User: The target is a Bet v I/Major latex protein domain-containing protein from Solanaceae: MGLKGKLISQIETKCSGHLLHEHFKSNPHKTSAMAPDKITNFTLHEGQLGKTNSVVSWNYILGGKERHAKQVLHIDDEEKSITFNFKEGYMNELYKSMTLTLTLIAEKNFITWTLVYEKLNENTPEPLDFIEFLIYLIKDLETHHVGK

The starting design is a 91-residue minibinder: MSFREVFRKEMSILISKLKNEDTGDVDLQPKPSPYPFSEDDFFKPGKDSDNYIKIRIIKDDGKYYIFYIFFDDEEELEFYEKIIEELLKKQ

The two are predicted to dock like this:
């Protein structure tokens, strides 16, 4: 029926959500060392890490295949959120638009992935495979931080 | 090929993987209204988020995952609800 959709995953983590939020804000280039089976590359193309309007790209493994995403970031320090706006790559072959937001829930060890999208057509599946990828990415990063 | 069948398959895989991380159980709440236990959740769907299905997967260590699947009309609600209820029967 509608092409627009929204999925939210709330994840209770073993480490402080502040550490996970700070990782994606200031240290995304370290992700491939923490989750090499999921993230194979990160590149900053324009702007500065941790700043709104920075342009970044990721190479990631989804469905056993290496995929690419180029994104423009929005940083909201008051809401403790990072929004990844998908501009080019695999997801743009399936979705007319896609934004991903990581939000820290203060006072608890919770983070939220919010995925807002519009499908290219009604035969495009909901991005459950991607939300699963994101959940397990958090678990890899969590394990790395707890083990330190 | 039906996108609805893809959703069922992927949702089943997701639930199975999260359950298999430990010996925990899955507690699915397919109704689109707030579950009283959810008042401890810090995420609120927002001001325009009154149309969602909440799925909570509870692990043995007391940790959990919560999913919100938003819908626009009754046809979408029936689609998600039917599939999630079928998956609940397999638990």
């Amino acid at each position: 029926m509608g092409l627009k959709g929204k999925l939210i995953s709330q994840i209770e983590t073993k480490c402080s959500g502040h550490l996970l939020h700070e990782h994606f804000k200031s240290n995304p280039h370290k992700t491939s060392a923490m989750a090499p089976d999921k993230i194979t590359n990160f590149t900053l193309h324009e702007g500065q890490l941790g700043k709104t309007n920075s342009v970044v790209s990721w190479n990631y493994i989804l469905g056993g295949k290496e995929r690419h995403a180029k994104q423009v970031l929005h940083i909201d320090d008051e809401e403790k959120s990072i929004t990844f706006n998908f501009k080019e790559g695999y997801m743009n072959e399936l979705y007319k638009s896609m934004t991903l937001t990581l939000t820290l829930i203060a006072e608890k060890n919770f983070i939220t992935w919010t995925l807002v999208y519009e499908k290219l057509n009604e035969n495009t599946p909901e991005p459950l495979d991607f939300i699963e990828f994101l959940i397990y990415l958090i678990k890899d990063l969590e394990t790395h931080h707890v083990g330190k | 090929m039906s996108f609805r069948e893809v959703f069922r398959k992927e949702m089943s895989i997701l639930i199975s993987k999260l359950k298999n991380e430990d010996t925990g159980d899955v507690d699915l709440q397919p109704k689109p209204s707030p579950y009283p236990f959810s008042e401890d959740d810090f995420f609120k769907p927002g001001k325009d988020s009154d149309n969602y299905i909440k799925i909570r997967i509870i692990k043995d260590d007391g940790k959990y995952y919560i999913f919100y699947i938003f819908f626009d009309d009754e046809e979408e609600l029936e689609f998600y609800e039917k599939i999630i209820e079928e998956l609940l029967k397999k638990q």

Where do they meet?

Expert: The binder's third strand pairs with the target strand running through Lys6, Ile8 and Gln10. Its first helix lies against the target's loop around Pro125 and the helix carrying Leu128, Glu132 and Tyr136, while its second helix reaches the target's N-terminus. All structures and binding effects here are computed, and none has been tested experimentally.

User: Taking that design as the baseline, what do K17M and Y65T do to the binder?

Expert: They are predicted to weaken binding. In the baseline, Lys17 forms a salt bridge with target Glu132, and Tyr65 rests on target Ile11 and Ile135 and hydrogen-bonds to Lys139. Methionine has no charge and threonine has little reach, but the variant has no reliable pose to show which matters.

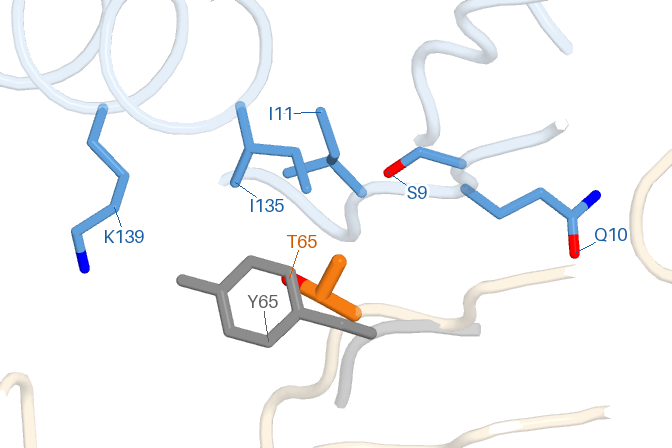
Y65T near target Ile11, Ile135 and Lys139, with the old side chain gray, the new one orange and target residues blue. Dashes in these pictures mark polar contacts in a single prediction; a bond that most other predictions lack is treated as absent in the text.

User: What about F43M with Y68F?

Expert: This pair is predicted to diminish binding greatly, and no dependable pose emerges. The baseline's loop residue Phe43 and strand residue Tyr68 both lie against target Ile8. Losing the first's ring or the second's hydroxyl might disturb that patch.

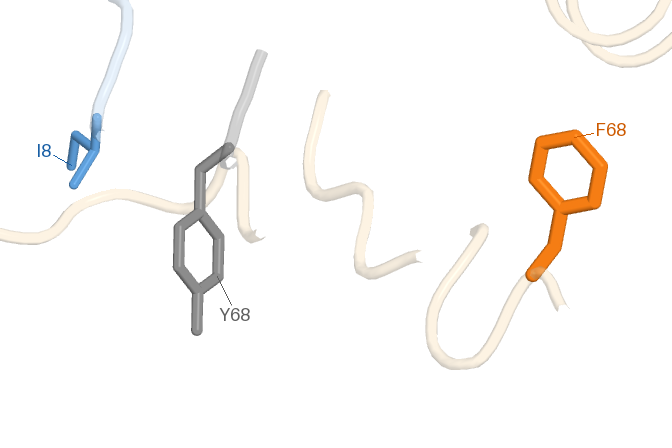
Y68F beside target Ile8, overlaid on the baseline pose.

User: And F3V with K63R?

Expert: Together they are predicted to strengthen binding, so this variant becomes the baseline. In the first helix, Val3 touches target Asn123 as phenylalanine did. On the third strand, Arg63 keeps lysine's salt bridge to target Glu142, while its hydrogen bond moves from the backbone of target Thr13 to that of Glu12. Arginine's broad charged group may fit better despite the target's positive Lys14 nearby, though neither change is tested alone.

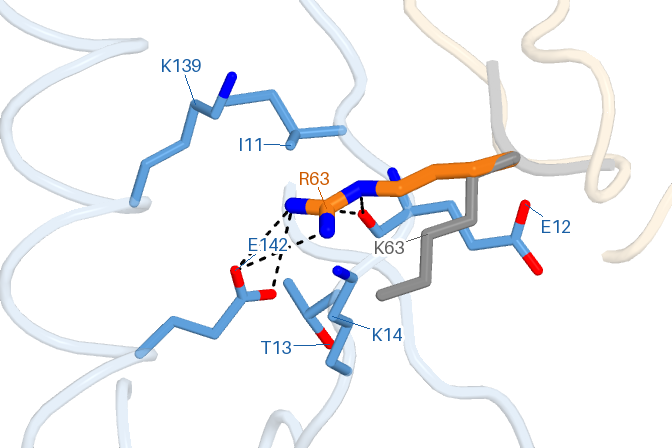
K63R among target Glu12, Thr13, Lys14 and Glu142.

User: How do I13R and F70Y fare?

Expert: Predicted binding is essentially unchanged, and the baseline stays. Arg13 turns a faint helix contact with target Glu132 into a salt bridge. Tyr70 keeps the backbone pairing with target Lys6 but leaves Ile8, and binder Tyr64 loses a backbone hydrogen bond to target Glu12. Gains and losses may cancel.

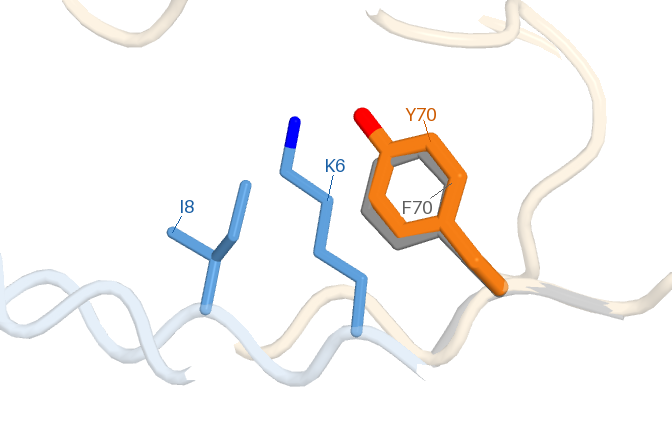
F70Y beside target Lys6 and Ile8.

User: What happens with F7H and E76D?

Expert: They are predicted to destabilize the complex severely, leaving its arrangement uncertain. Binder Phe7 normally covers target Glu126 and Leu128, and histidine is a more polar partner for that leucine. Binder Glu76 hydrogen-bonds to the backbone of target Gly2, which the shorter aspartate may not reach.

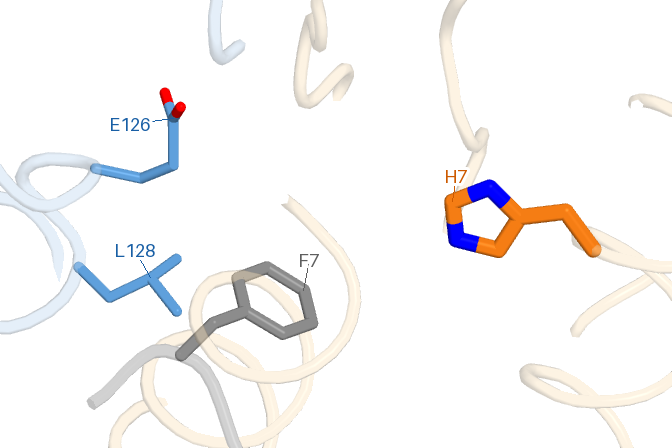
F7H near target Glu126 and Leu128, overlaid on the baseline pose.

User: What about L18S and R63Y?

Expert: A large drop in binding is predicted, without a trustworthy pose. Serine offers little of the nonpolar surface that binder Leu18 sets against target Tyr136, and tyrosine cannot reproduce Arg63's salt bridge to target Glu142. Either loss could contribute.

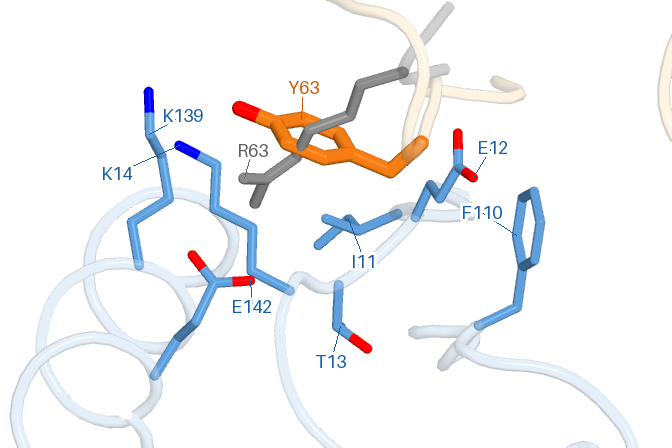
R63Y near target Glu12, Lys14 and Glu142, overlaid on the baseline pose.

User: And V6L with F79Y?

Expert: These are predicted to weaken binding. Leu6 sits on target Pro125 just as valine does, so its extra size adds no new partner. In the second helix, Phe79 touches target Met1, whereas Tyr79 makes no lasting contact. The hydroxyl may be a poor match for that greasy neighbor.

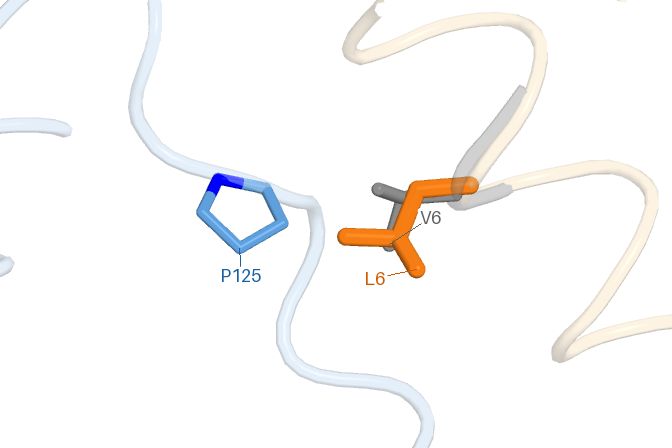
V6L beside target Pro125.

User: What do R63M and F70L do?

Expert: The variant is predicted to diminish binding. Met63 still lies along target Glu12 to Lys14 but gives up arginine's hydrogen bond and salt bridge. Leu70 keeps the pairing with target Lys6 and loses Ile8, and binder Phe67 leaves target Ile131. New contacts from binder Tyr52 to target Lys6 and Ile8 apparently do not compensate.

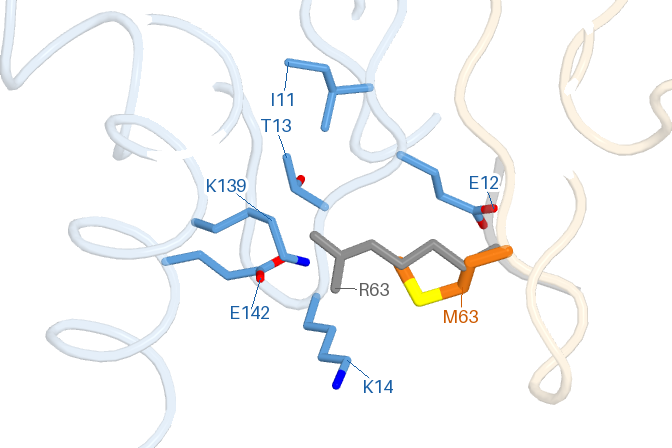
R63M among target Glu12, Thr13, Lys14 and Glu142.

User: How about L14R with F43L?

Expert: They are predicted to weaken binding sharply, and the binder cannot be placed with confidence. Its Leu14 rests against target Glu132, so arginine might seem complementary, but a charge could be costly where a nonpolar helix residue packs. Leucine at 43 also removes the ring that touches target Ile8.

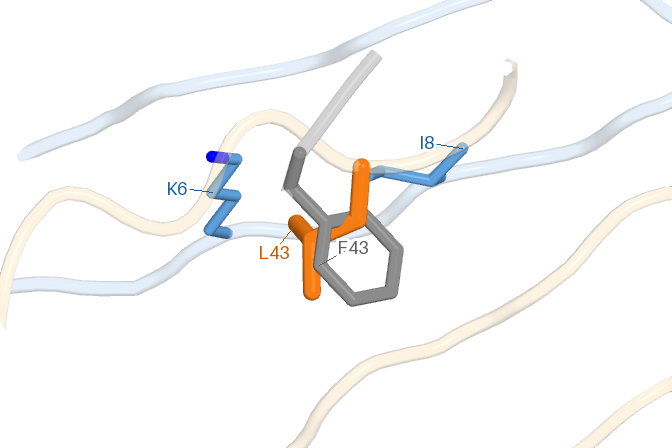
F43L near target Lys6 and Ile8, overlaid on the baseline pose.

User: And I66L with F70D?

Expert: The complex is predicted to be strongly destabilized, with no reliable pose. Both positions belong to the binder's pairing strand, with 66 opposite target Gln10 and 70 opposite Lys6. Those hydrogen bonds use the backbone, but side chains help hold it in shape. Leucine and especially aspartate generally favor strands less than the residues they replace, which may explain the loss.

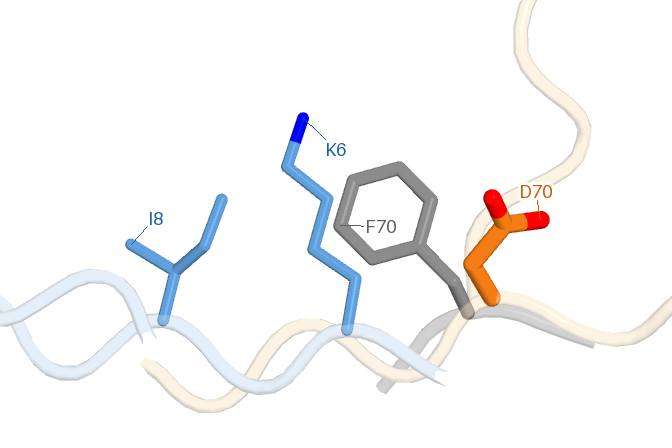
F70D beside target Lys6 and Ile8.

User: What comes of E21D, Y65G and F70Y?

Expert: The combination is predicted to boost binding greatly and becomes the baseline. In the loop, Asp21 touches target Tyr136 instead of forming glutamate's salt bridge with Lys139. Gly65 gives up tyrosine's contacts with target Ile135 and Lys139 and only grazes Gln10 and Ile11. Tyr70 retains the pairing with target Lys6.

Elsewhere, binder Ile57 now reaches target Ile11 and binder Tyr52 hydrogen-bonds to target Lys6, while the binder's Leu18 and Tyr68 lose contact with target Tyr136 and Gln10, respectively. Removing the bulk at 65 may let the surfaces settle together differently, but the benefit cannot be assigned to one change.

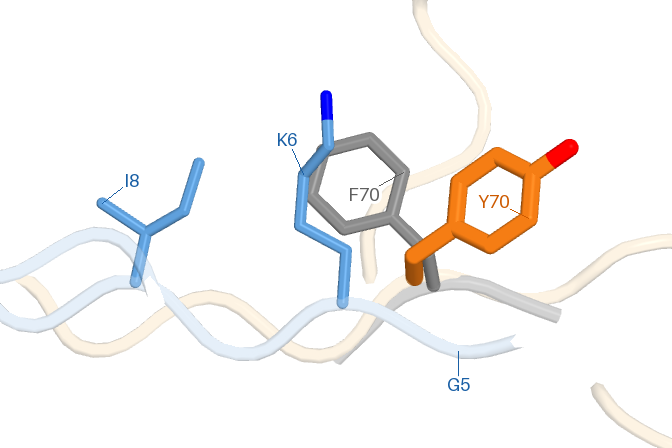
F70Y near target Gly5, Lys6 and Ile8.

User: What about L14F and D41P?

Expert: Binding is predicted to weaken substantially. Phe14 adds target Ile135 to leucine's contact with Glu132, and loop residue 41 trades a faint touch on target Lys108 for one on Gln10. However, the binder's Glu10, Phe42 and Ile57 lose their packing against target Asp129, Phe110 and Ile11, respectively. A larger ring or a stiffer loop may unsettle the fit.

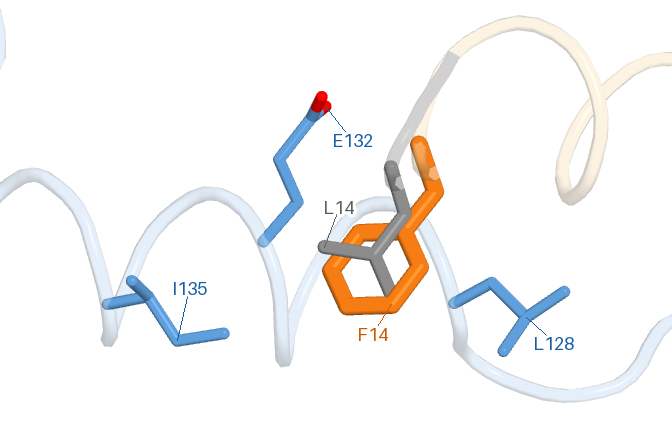
L14F among target Leu128, Glu132 and Ile135.

User: And K17Q, F37Y and G65M?

Expert: These are predicted to diminish binding markedly. Gln17 stays on target Tyr136 but loses the salt bridge to Glu132, and Tyr37 lacks phenylalanine's contact with target Glu12. Met65 reaches target Ile11 and Ile135, yet binder Ile57 leaves Ile11 and binder Phe67 leaves target Ile8. Although some contacts form elsewhere, refilling position 65 may displace useful packing.

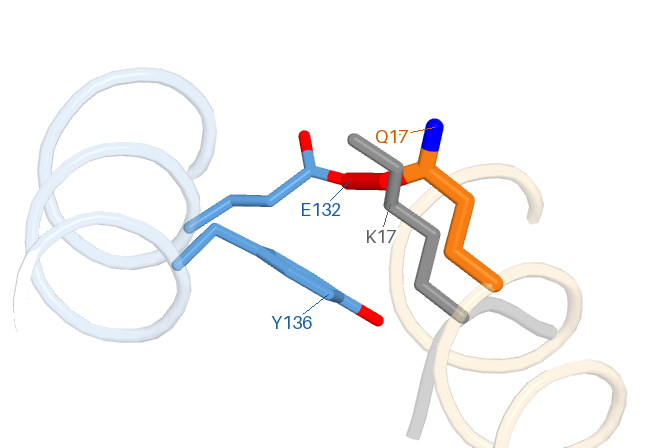
K17Q beside target Glu132 and Tyr136.

User: How do V3K, F42S and Y70N fare?

Expert: A major destabilization of the complex is predicted, and the pose is unresolved. Lysine puts a charge where binder Val3 meets target Asn123. Serine removes the loop ring lying on target Gln10 and Phe110, and asparagine removes the strand ring against target Lys6. The lost aromatic surface is a plausible cause.

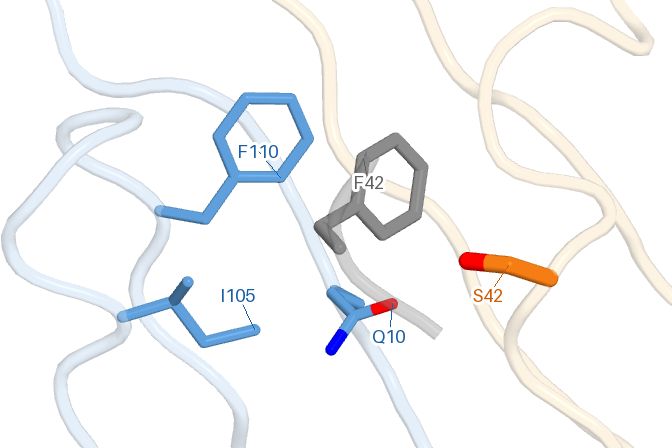
F42S near target Gln10, Ile105 and Phe110, overlaid on the baseline pose.

User: What do E10K, I57R and F67Y do?

Expert: They are predicted to weaken binding greatly. Lys10 replaces a like-charge pairing with a salt bridge to target Asp129, but the binder shifts and Arg57 loses isoleucine's contact with target Ile11. Whereas Phe67 touches target Leu7, Ile8, Ser9, Leu128 and Ile131, Tyr67 meets only Ser9 and Ile135. Polar groups probably suit this largely hydrophobic region poorly.

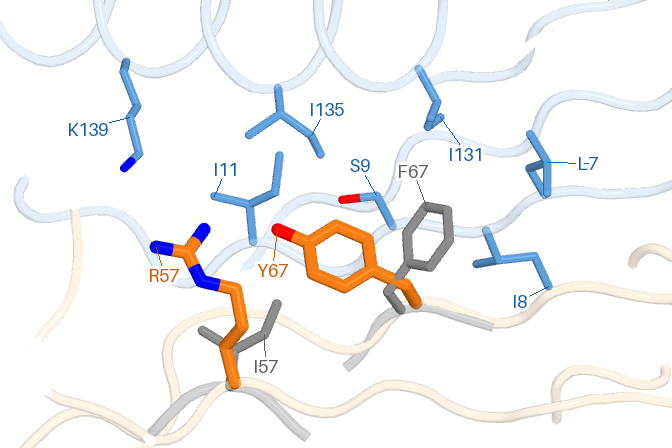
F67Y and I57R near target Leu7, Ile11, Ile131 and Ile135.

User: And F43W with I66F?

Expert: This pair is predicted to stabilize the complex and becomes the baseline. Trp43 only brushes target Gln10, as phenylalanine did, and Phe66 keeps the same backbone pairing with that residue. The contacts do not explain the gain, though the larger rings might support the binder's own fold.

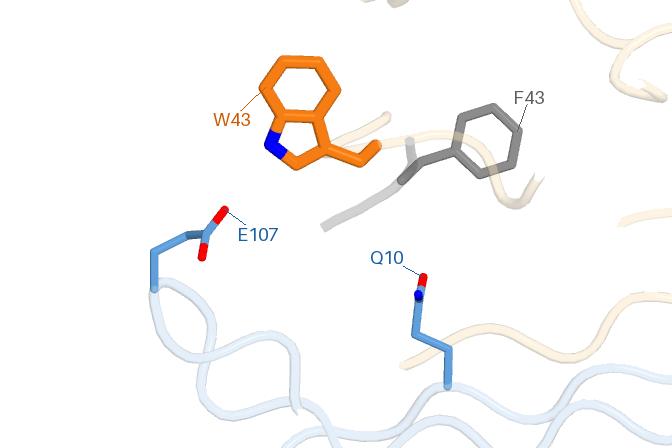
F43W near target Gln10 and Glu107.

User: Which design comes out best overall?

Expert: That variant, which is predicted to bind far more strongly than the start and has a confidently modeled interface. It carries F3V, E21D, F43W, K63R, Y65G, I66F and F70Y.

Its sequence is: MSVREVFRKEMSILISKLKNDDTGDVDLQPKPSPYPFSEDDFWKPGKDSDNYIKIRIIKDDGRYGFFYIYFDDEEELEFYEKIIEELLKKQ

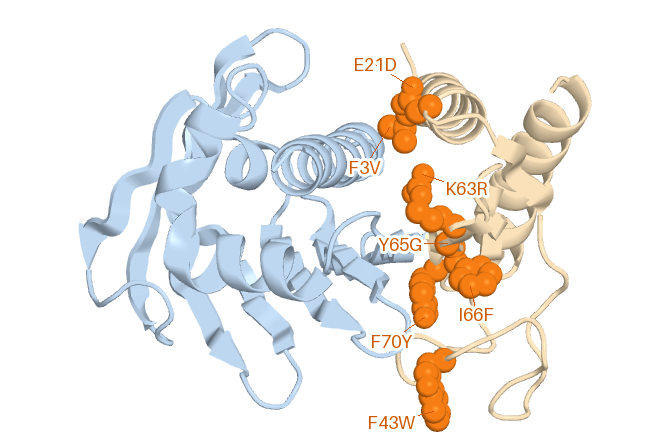
The final complex, with the target pale blue, the binder pale orange and side chains that differ from the start as orange spheres.

User: What does this target want from a binder?

Expert: The predictions favor a strand whose positions 64, 66, 68 and 70 pair with the backbone of target Glu12, Gln10, Ile8 and Lys6. All four are aromatic in the best design. Around that strand, they favor Phe67 against target Leu7, Leu128 and Ile131, glycine at 65 with Ile57 reaching target Ile11, and arginine at 63 beside target Glu12.

On the first helix, the favored pattern is nonpolar Val6, Phe7, Met11 and Leu14 along the target surface from Pro125 to Glu132, with Lys17 pairing with Glu132. On the second, Glu76 and Phe79 meet the target's N-terminus.

The models disfavor removing the rings at binder positions 42, 43 and 70, dropping the positive charge at 17 or 63, and adding polar groups at 7, 14, 57 or 67. An extra salt bridge does not guarantee better predicted binding. Because every variant combines changes, these preferences for individual positions remain inferences.